Nanobody substitutions against bacterial ClpS

The site on this bacterial ClpS core domain-containing protein posed a mixed chemical problem. Its largely helical surface set aromatic and aliphatic side chains among polar groups, so a binder had to cover greasy patches while satisfying nearby hydrogen-bond partners. Every structure and binding effect described here was predicted by computation, and none was measured.

Target sequence: MNAIGIPELLERSAHQTQGAGRHRVVIHNNDTTSYEDVIMILIAATGCDTQEAVIETWEAHTFGQANVHFADVSECEDVALVISSIGVRTEVLPEWND

Starting nanobody: QVQLQESGGGLVQAGGSLRLSCAASGTTIEFMGFGWYRQAPGKERELVAGIFIDGETIYADSVKSRFTISRDNAKNTVYLQMNSLKPEDTAVYYCAAGNRERRESAYWGQGTQVTVSS

The predicted pose of the binder on its target:
Amino acid sequence: MNAIGIPELLERSAHQTQGAGRHRVVIHNNDTTSYEDVIMILIAATGCDTQEAVIETWEAHTFGQANVHFADVSECEDVALVISSIGVRTEVLPEWND
Amino acid sequence: QVQLQESGGGLVQAGGSLRLSCAASGTTIEFMGFGWYRQAPGKERELVAGIFIDGETIYADSVKSRFTISRDNAKNTVYLQMNSLKPEDTAVYYCAAGNRERRESAYWGQGTQVTVSS
Repeated sequence: MNAIGIPELLERSAHQTQGAGRHRVVIHNNDTTSYEDVIMILIAATGCDTQEAVIETWEAHTFGQANVHFADVSECEDVALVISSIGVRTEVLPEWND
Repeated sequence: QVQLQESGGGLVQAGGSLRLSCAASGTTIEFMGFGWYRQAPGKERELVAGIFIDGETIYADSVKSRFTISRDNAKNTVYLQMNSLKPEDTAVYYCAAGNRERRESAYWGQGTQVTVSS
């Protein structure tokens, strides 16, 4: 039953790709990293504005995860490395799940 | 099973106010985070206001100082007070709730239409 999941995940399907297709960076809720630190690392890693980072932080806290970036796999891996440097669990997934 | 039901939408003149309600059943709202999202035709859904489990609130810049999210645990209901409404606030408004421990448990209401005329 996936009707209750994060809407972006429900609205699209992803192709498992080997590095050429679109990917997303997903952050997960973290009870040990302050909201301020998460907001700051999101801005540093993705270049988003403060409002976007605040919203993404709230979504991760409330729903357990948030999509924070969409790009090719190489860029997403670079972004994920920066975010995870402060202990935020981070994944790179295809934009669409199969 | 958690269910959310929005109410309070309608047609209002620019500069007016509305209060949206999101009544929850199947859970107590005290242990959940809540948010109001909106979606205008042809646009992506956007978060308007959110409230953390601990009561801290956040707002999109476009509605800051005009909208207030709140909750009433006794009535098991979350509110969105919308003041100084503008035509660009016209959208379907959705209540959403989550328990961060179960990410597949995000819950959504059916939506309520808000239309702001010039």

Numbering is sequential along each chain and follows no antibody scheme; all substitutions were in the binder. Initially, binder Tyr37, Leu47, Phe52 and Ile58 surrounded target Trp58, while binder Tyr37 and Ala106 lay against target Phe63.

The first variant, p.Gly50Leu with p.Ala97Val, was less likely to bind than the start, by the model. Gly50 in CDR2 had grazed target Trp58, and Ala97 in CDR3 had grazed target Phe63. Larger side chains may have crowded these rings, but no reliable pose emerged. The start remained the working design.

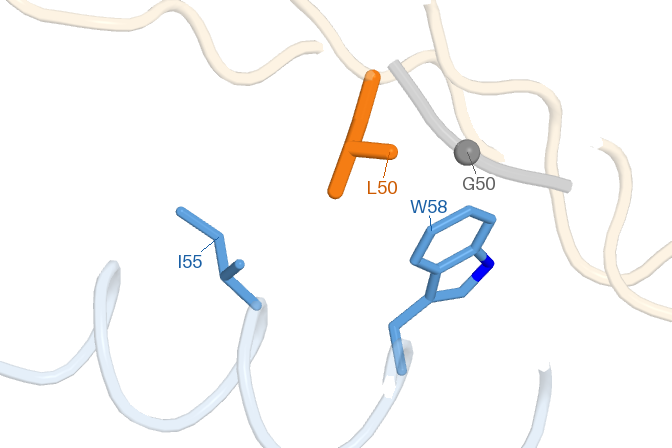
Binder p.Gly50Leu is shown beside target Ile55 and Trp58, with the old residue gray, the new orange and the target blue. The close-ups each come from a single predicted structure, whose polar contacts are dashed; the text goes by what most predictions agree on, which may be fewer bonds.

Combining p.Arg100Leu and p.Ala106Leu in CDR3 made predicted binding far less likely. Binder Arg100 had formed a salt bridge with target Asp31 and hydrogen bonds with target His61 and Thr62. Leucine offered no polar side chain at 100 and perhaps too much bulk at 106, beside target Phe63, though its placement was uncertain.

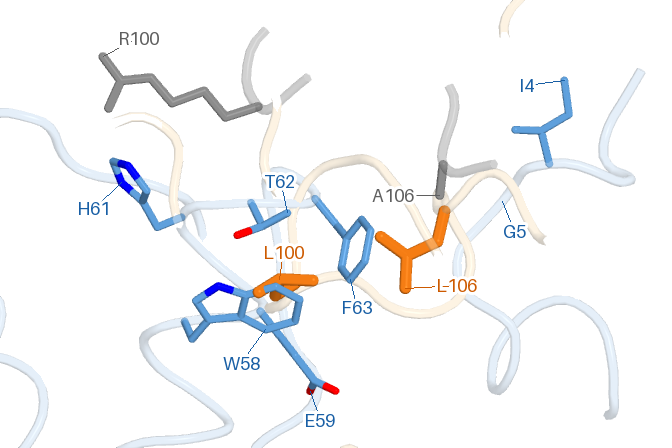
Substitutions p.Arg100Leu and p.Ala106Leu are overlaid on the earlier pose near target His61, Thr62 and Phe63.

With p.Phe34His and p.Gly50Tyr, the model found binding far less likely. Both original residues had lightly touched target Trp58. No dependable structure resulted, but a tyrosine ring plausibly needed more room than the glycine position allowed.

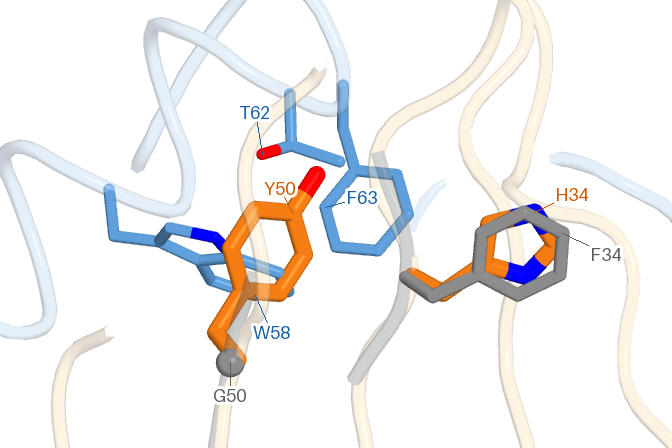
Substitutions p.Phe34His and p.Gly50Tyr are overlaid on the earlier pose near target Trp58, Thr62 and Phe63.

The p.Phe34Pro and p.Phe52Glu variant was far less likely to bind, by the model. Phe52 in CDR2 had nestled against target Tyr35, Trp58 and His61. Glutamate would bring charge among those rings, and proline could distort the CDR1 backbone; without a trustworthy pose, both explanations stayed conjectural.

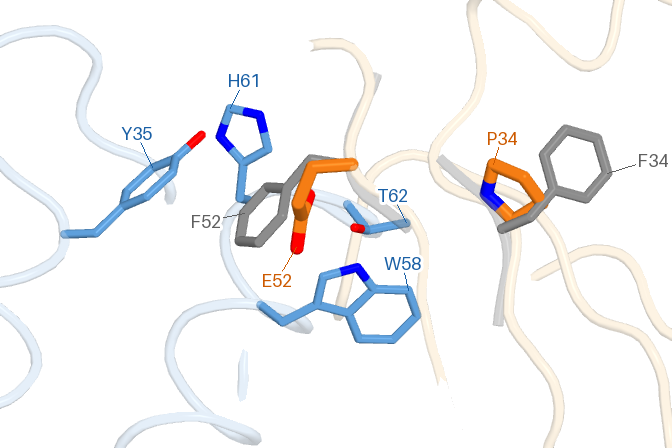
Substitutions p.Phe34Pro and p.Phe52Glu are overlaid on the earlier pose near target Tyr35, Trp58 and His61.

Pairing p.Gly33His with p.Tyr107Leu sharply lowered the modelled likelihood of binding. Gly33 in CDR1 had brushed target Thr62, whereas binder Tyr107 had no consistent target contact. Histidine may have obstructed a close approach, although the complex could not be placed reliably.

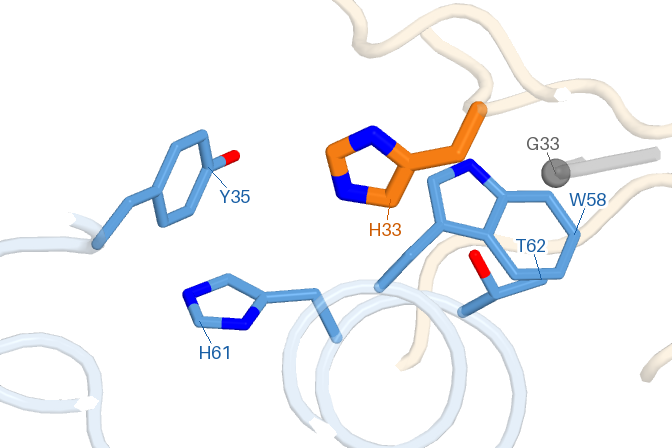
Substitution p.Gly33His appears with target Tyr35, Trp58, His61 and Thr62.

For p.Gly50Gln with p.Tyr107Leu, binding was computed to be far less likely. The new contacts were uncertain. Glutamine might have crowded target Trp58, but an indirect effect of losing the CDR3 tyrosine could not be excluded.

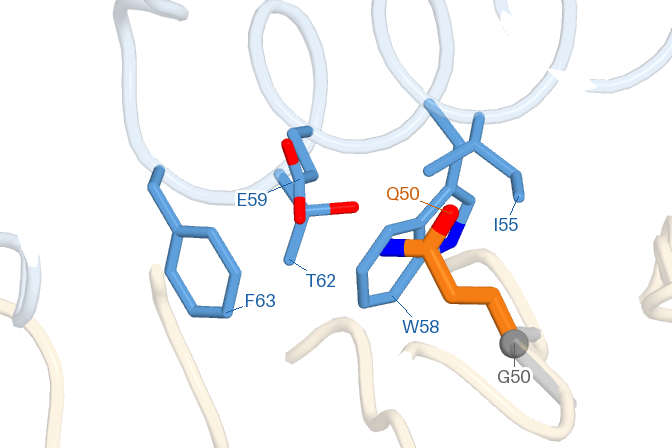
Substitution p.Gly50Gln is overlaid on the earlier pose near target Ile55, Trp58 and Glu59.

The CDR1 substitutions p.Met32Asn and p.Phe34Leu made binding more likely, by the model, and entered the working design. Binder Met32 had lacked a stable contact; Asn32 made a backbone hydrogen bond to target His61 and rested against target Thr62. Binder Leu34, like the phenylalanine, only skimmed target Trp58 and Thr62. The pose shifted, adding hydrogen bonds from binder Ile53 to target His61 and from binder Glu104 to target His28, while binder Arg100 lost its salt bridge. The small polar asparagine may have suited this polar edge, but neither substitution was tested alone.

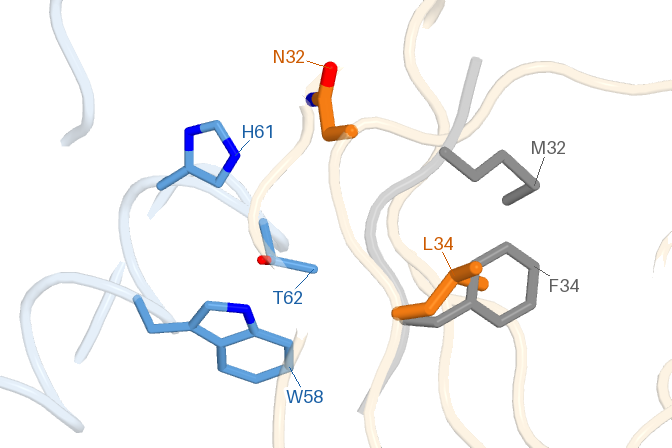
Substitutions p.Met32Asn and p.Phe34Leu appear with target Trp58, His61 and Thr62.

Adding p.Gly33Lys and p.Tyr59Gln left the nanobody far less likely to bind in the model. Binder Gly33 had grazed target Trp58 and Thr62, and binder Tyr59 had grazed target Gln51. No convincing pose followed; lysine, like histidine, was possibly too large for position 33.

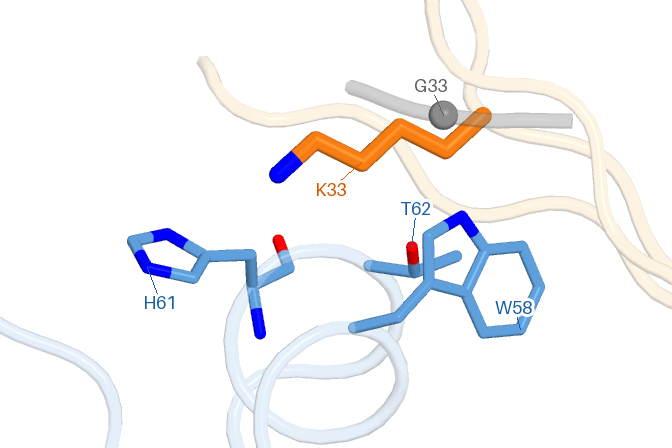
Substitution p.Gly33Lys appears with target Trp58, His61 and Thr62.

A variant carrying p.Ile53Asn, p.Gly98Thr, p.Glu104Lys and p.Ala106Glu was predicted to be far less likely to bind. Binder Ile53 had contacted target His61, and the other three had all met target Phe63. Charge beside that ring, or loss of the glutamate bond to target His28, could have contributed, but the geometry was unresolved.

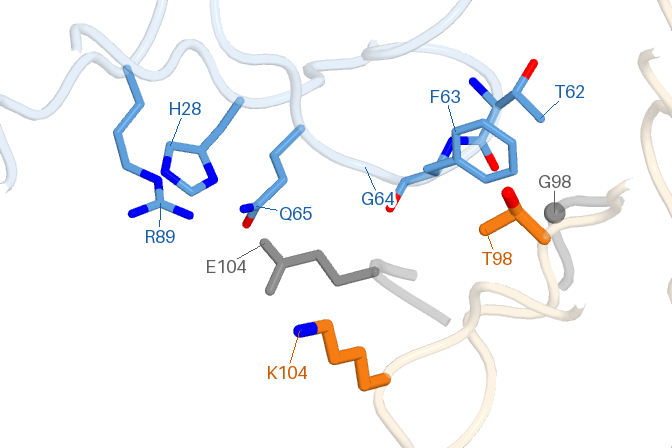
Substitutions p.Gly98Thr and p.Glu104Lys are overlaid on the earlier pose near target His28, Thr62 and Phe63.

Together, p.Asn32Asp, p.Gly50Ser, p.Phe52Val and p.Ala96Ser made modelled binding much less likely. Valine probably could not span target Tyr35, Trp58 and His61 as phenylalanine had, and serine added polarity where binder Ala96 had met target Phe63. No firm pose was available to distinguish the four effects.

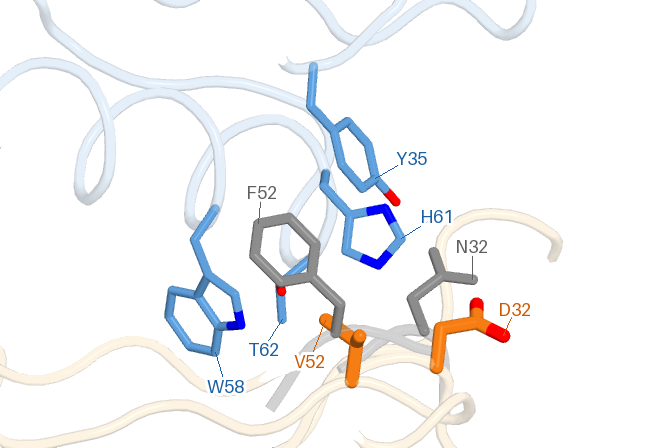
Substitutions p.Asn32Asp and p.Phe52Val are overlaid on the earlier pose near target Tyr35, Trp58 and His61.

With p.Ile53Arg and p.Arg100Gly, the model judged binding more likely, and both were carried forward. Binder Arg100 had by then no steady partner, whereas Gly100 formed a backbone-to-backbone hydrogen bond with target Thr62. Binder Arg53 only brushed target His61, which the isoleucine had engaged more closely, but binder Asn32 now leaned on that ring and binder Phe52 reached target Thr57. Glycine's flexibility may have helped CDR3 settle, although its contribution was not isolated.

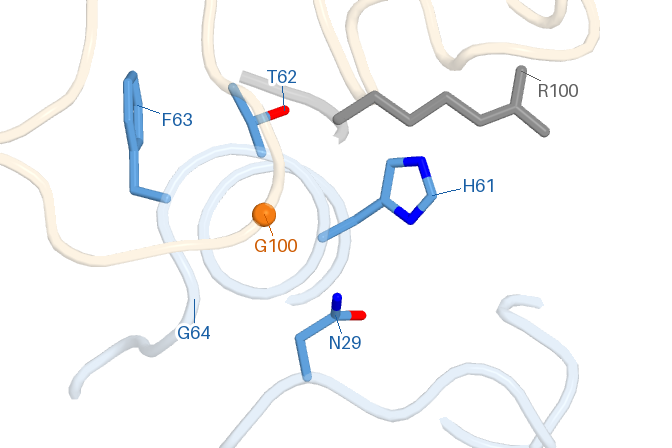
Substitution p.Arg100Gly appears near target His61, Thr62 and Phe63, with the old binder overlaid on the new pose.

The combination of p.Gly50Asn, p.Asp54Pro, p.Ile58Leu and p.Arg103Thr was far less likely to bind, by the model. Binder Ile58 had covered target Val54, Ile55 and Trp58, and binder Arg103 had formed a salt bridge with target Glu59. Losing that charge, filling position 50 or reshaping CDR2 could each have mattered; the variant's own pose was unreliable.

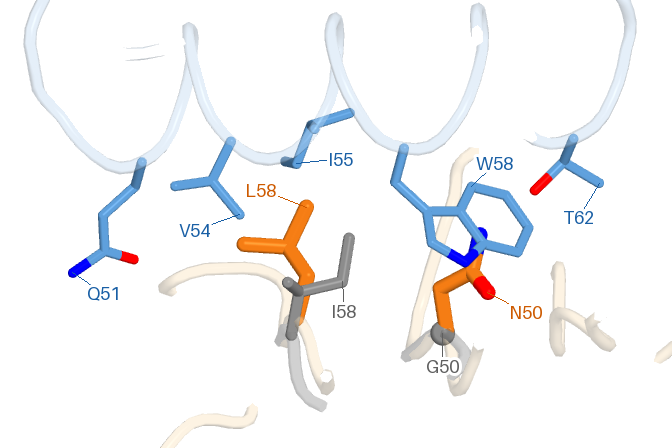
Substitutions p.Gly50Asn and p.Ile58Leu are overlaid on the earlier pose near target Val54, Ile55 and Trp58.

Introducing p.Thr28Pro, p.Glu56Leu, p.Arg102Pro and p.Glu104Asn raised the predicted likelihood of binding, and all four joined the working design. Leu56 in CDR2 lay against target Tyr35, as glutamate had, while Pro102 in CDR3 skimmed target Phe63, Gly64 and Gln65. Binder positions 28 and 104 had no steady contacts before or after. The contacts thus explained little, though leucine may have suited the aromatic ring better and the prolines may have stiffened their loops.

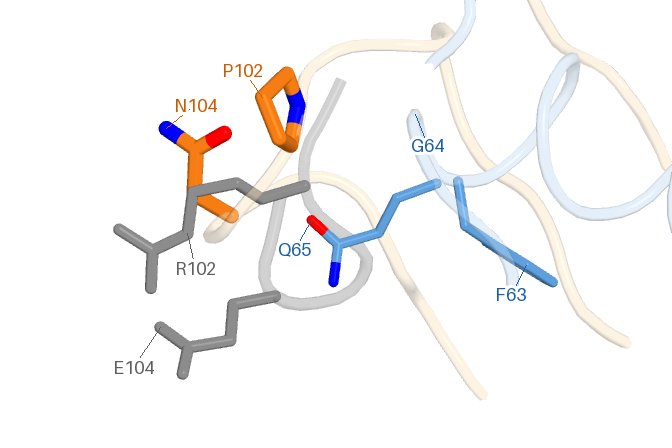
Substitutions p.Arg102Pro and p.Glu104Asn appear with target Phe63, Gly64 and Gln65.

After p.Gly33Ala and p.Leu34Val, binding was far less likely in the model. Binder Ala33 pressed against target Trp58 and Thr62, which glycine had only grazed, and binder Val34 kept a light touch on the tryptophan. However, the backbone hydrogen bond from binder Ile51 to target Trp58 disappeared. Even one added methyl may have disturbed the fit, though valine's branching could also have contributed.

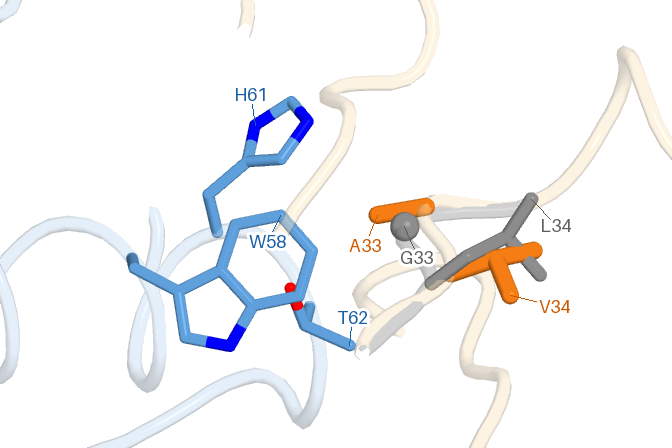
Substitutions p.Gly33Ala and p.Leu34Val appear with target Trp58, His61 and Thr62.

The CDR3 pair p.Gly98Asp and p.Gly100Leu greatly reduced the computed likelihood of binding. Binder Gly98 had brushed target Thr62 and Phe63, and binder Gly100 had bonded to that threonine's backbone. Side chains may have hindered this close approach, but no credible pose showed how.

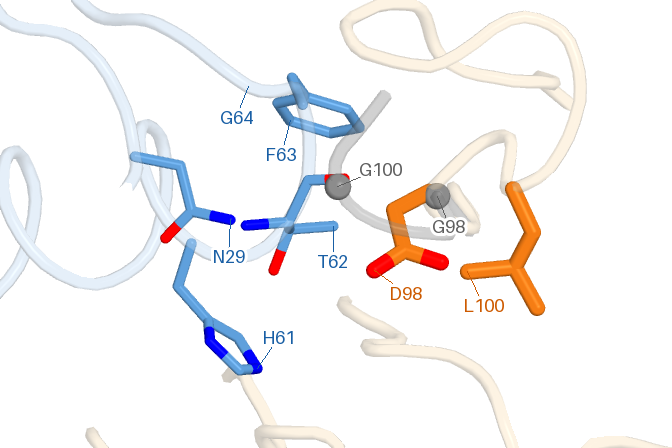
Substitutions p.Gly98Asp and p.Gly100Leu are overlaid on the earlier pose near target Thr62 and Phe63.

The p.Gly35Ser and p.Gly100Asp variant was far less likely to bind, by the model. Ser35 in CDR1 pressed on target Trp58, previously only grazed, while binder Asp100 lost the bond to target Thr62. The pose shifted: binder Tyr37 lost its contacts with target Trp58 and Glu59, and binder Ile51 lost its backbone bond. Added bulk beside the tryptophan may have displaced more useful interactions.

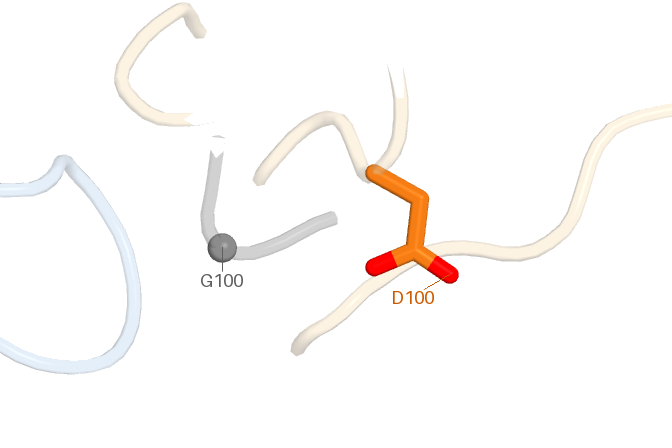
Substitution p.Gly100Asp is shown with the old binder overlaid on the new pose and no target residue close enough to draw.

The best design overall carried p.Thr28Pro, p.Met32Asn, p.Phe34Leu, p.Ile53Arg, p.Glu56Leu, p.Arg100Gly, p.Arg102Pro and p.Glu104Asn. By the model it was far more likely to bind than the start, with moderate confidence in its interface.

Final sequence: QVQLQESGGGLVQAGGSLRLSCAASGTPIEFNGLGWYRQAPGKERELVAGIFRDGLTIYADSVKSRFTISRDNAKNTVYLQMNSLKPEDTAVYYCAAGNGEPRNSAYWGQGTQVTVSS

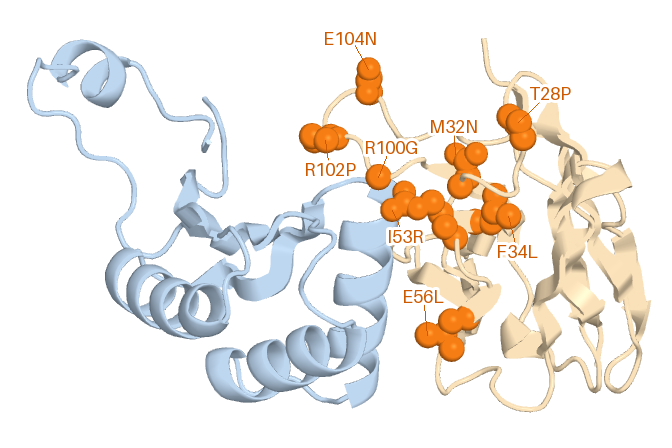
The whole final complex is shown with the target pale blue, the binder pale orange and side chains differing from the start as orange spheres.

The predictions favored aromatic and aliphatic side chains around target Trp58, supplied by binder Tyr37, Leu47, Phe52 and Ile58, with binder Leu56 against target Tyr35 and a small Ala106 against target Phe63. Binder Tyr37 also hydrogen-bonded to target Glu59. Most other polar contacts involved backbone: binder Ile51, Arg53 and Asp61 bonded to target Trp58, His61 and Gln51 respectively, binder Asn99 and Gly100 to target Thr62, and binder Ser105 to target Phe63.

They also favored keeping glycine at binder positions 33, 35, 50, 98 and 100, apparently to let the surfaces approach closely. Because substitutions always came in groups, these preferences remained inferences. The changes to avoid, on this evidence, were filling those glycine positions, enlarging binder Ala106 and removing the aromatic ring of binder Phe52.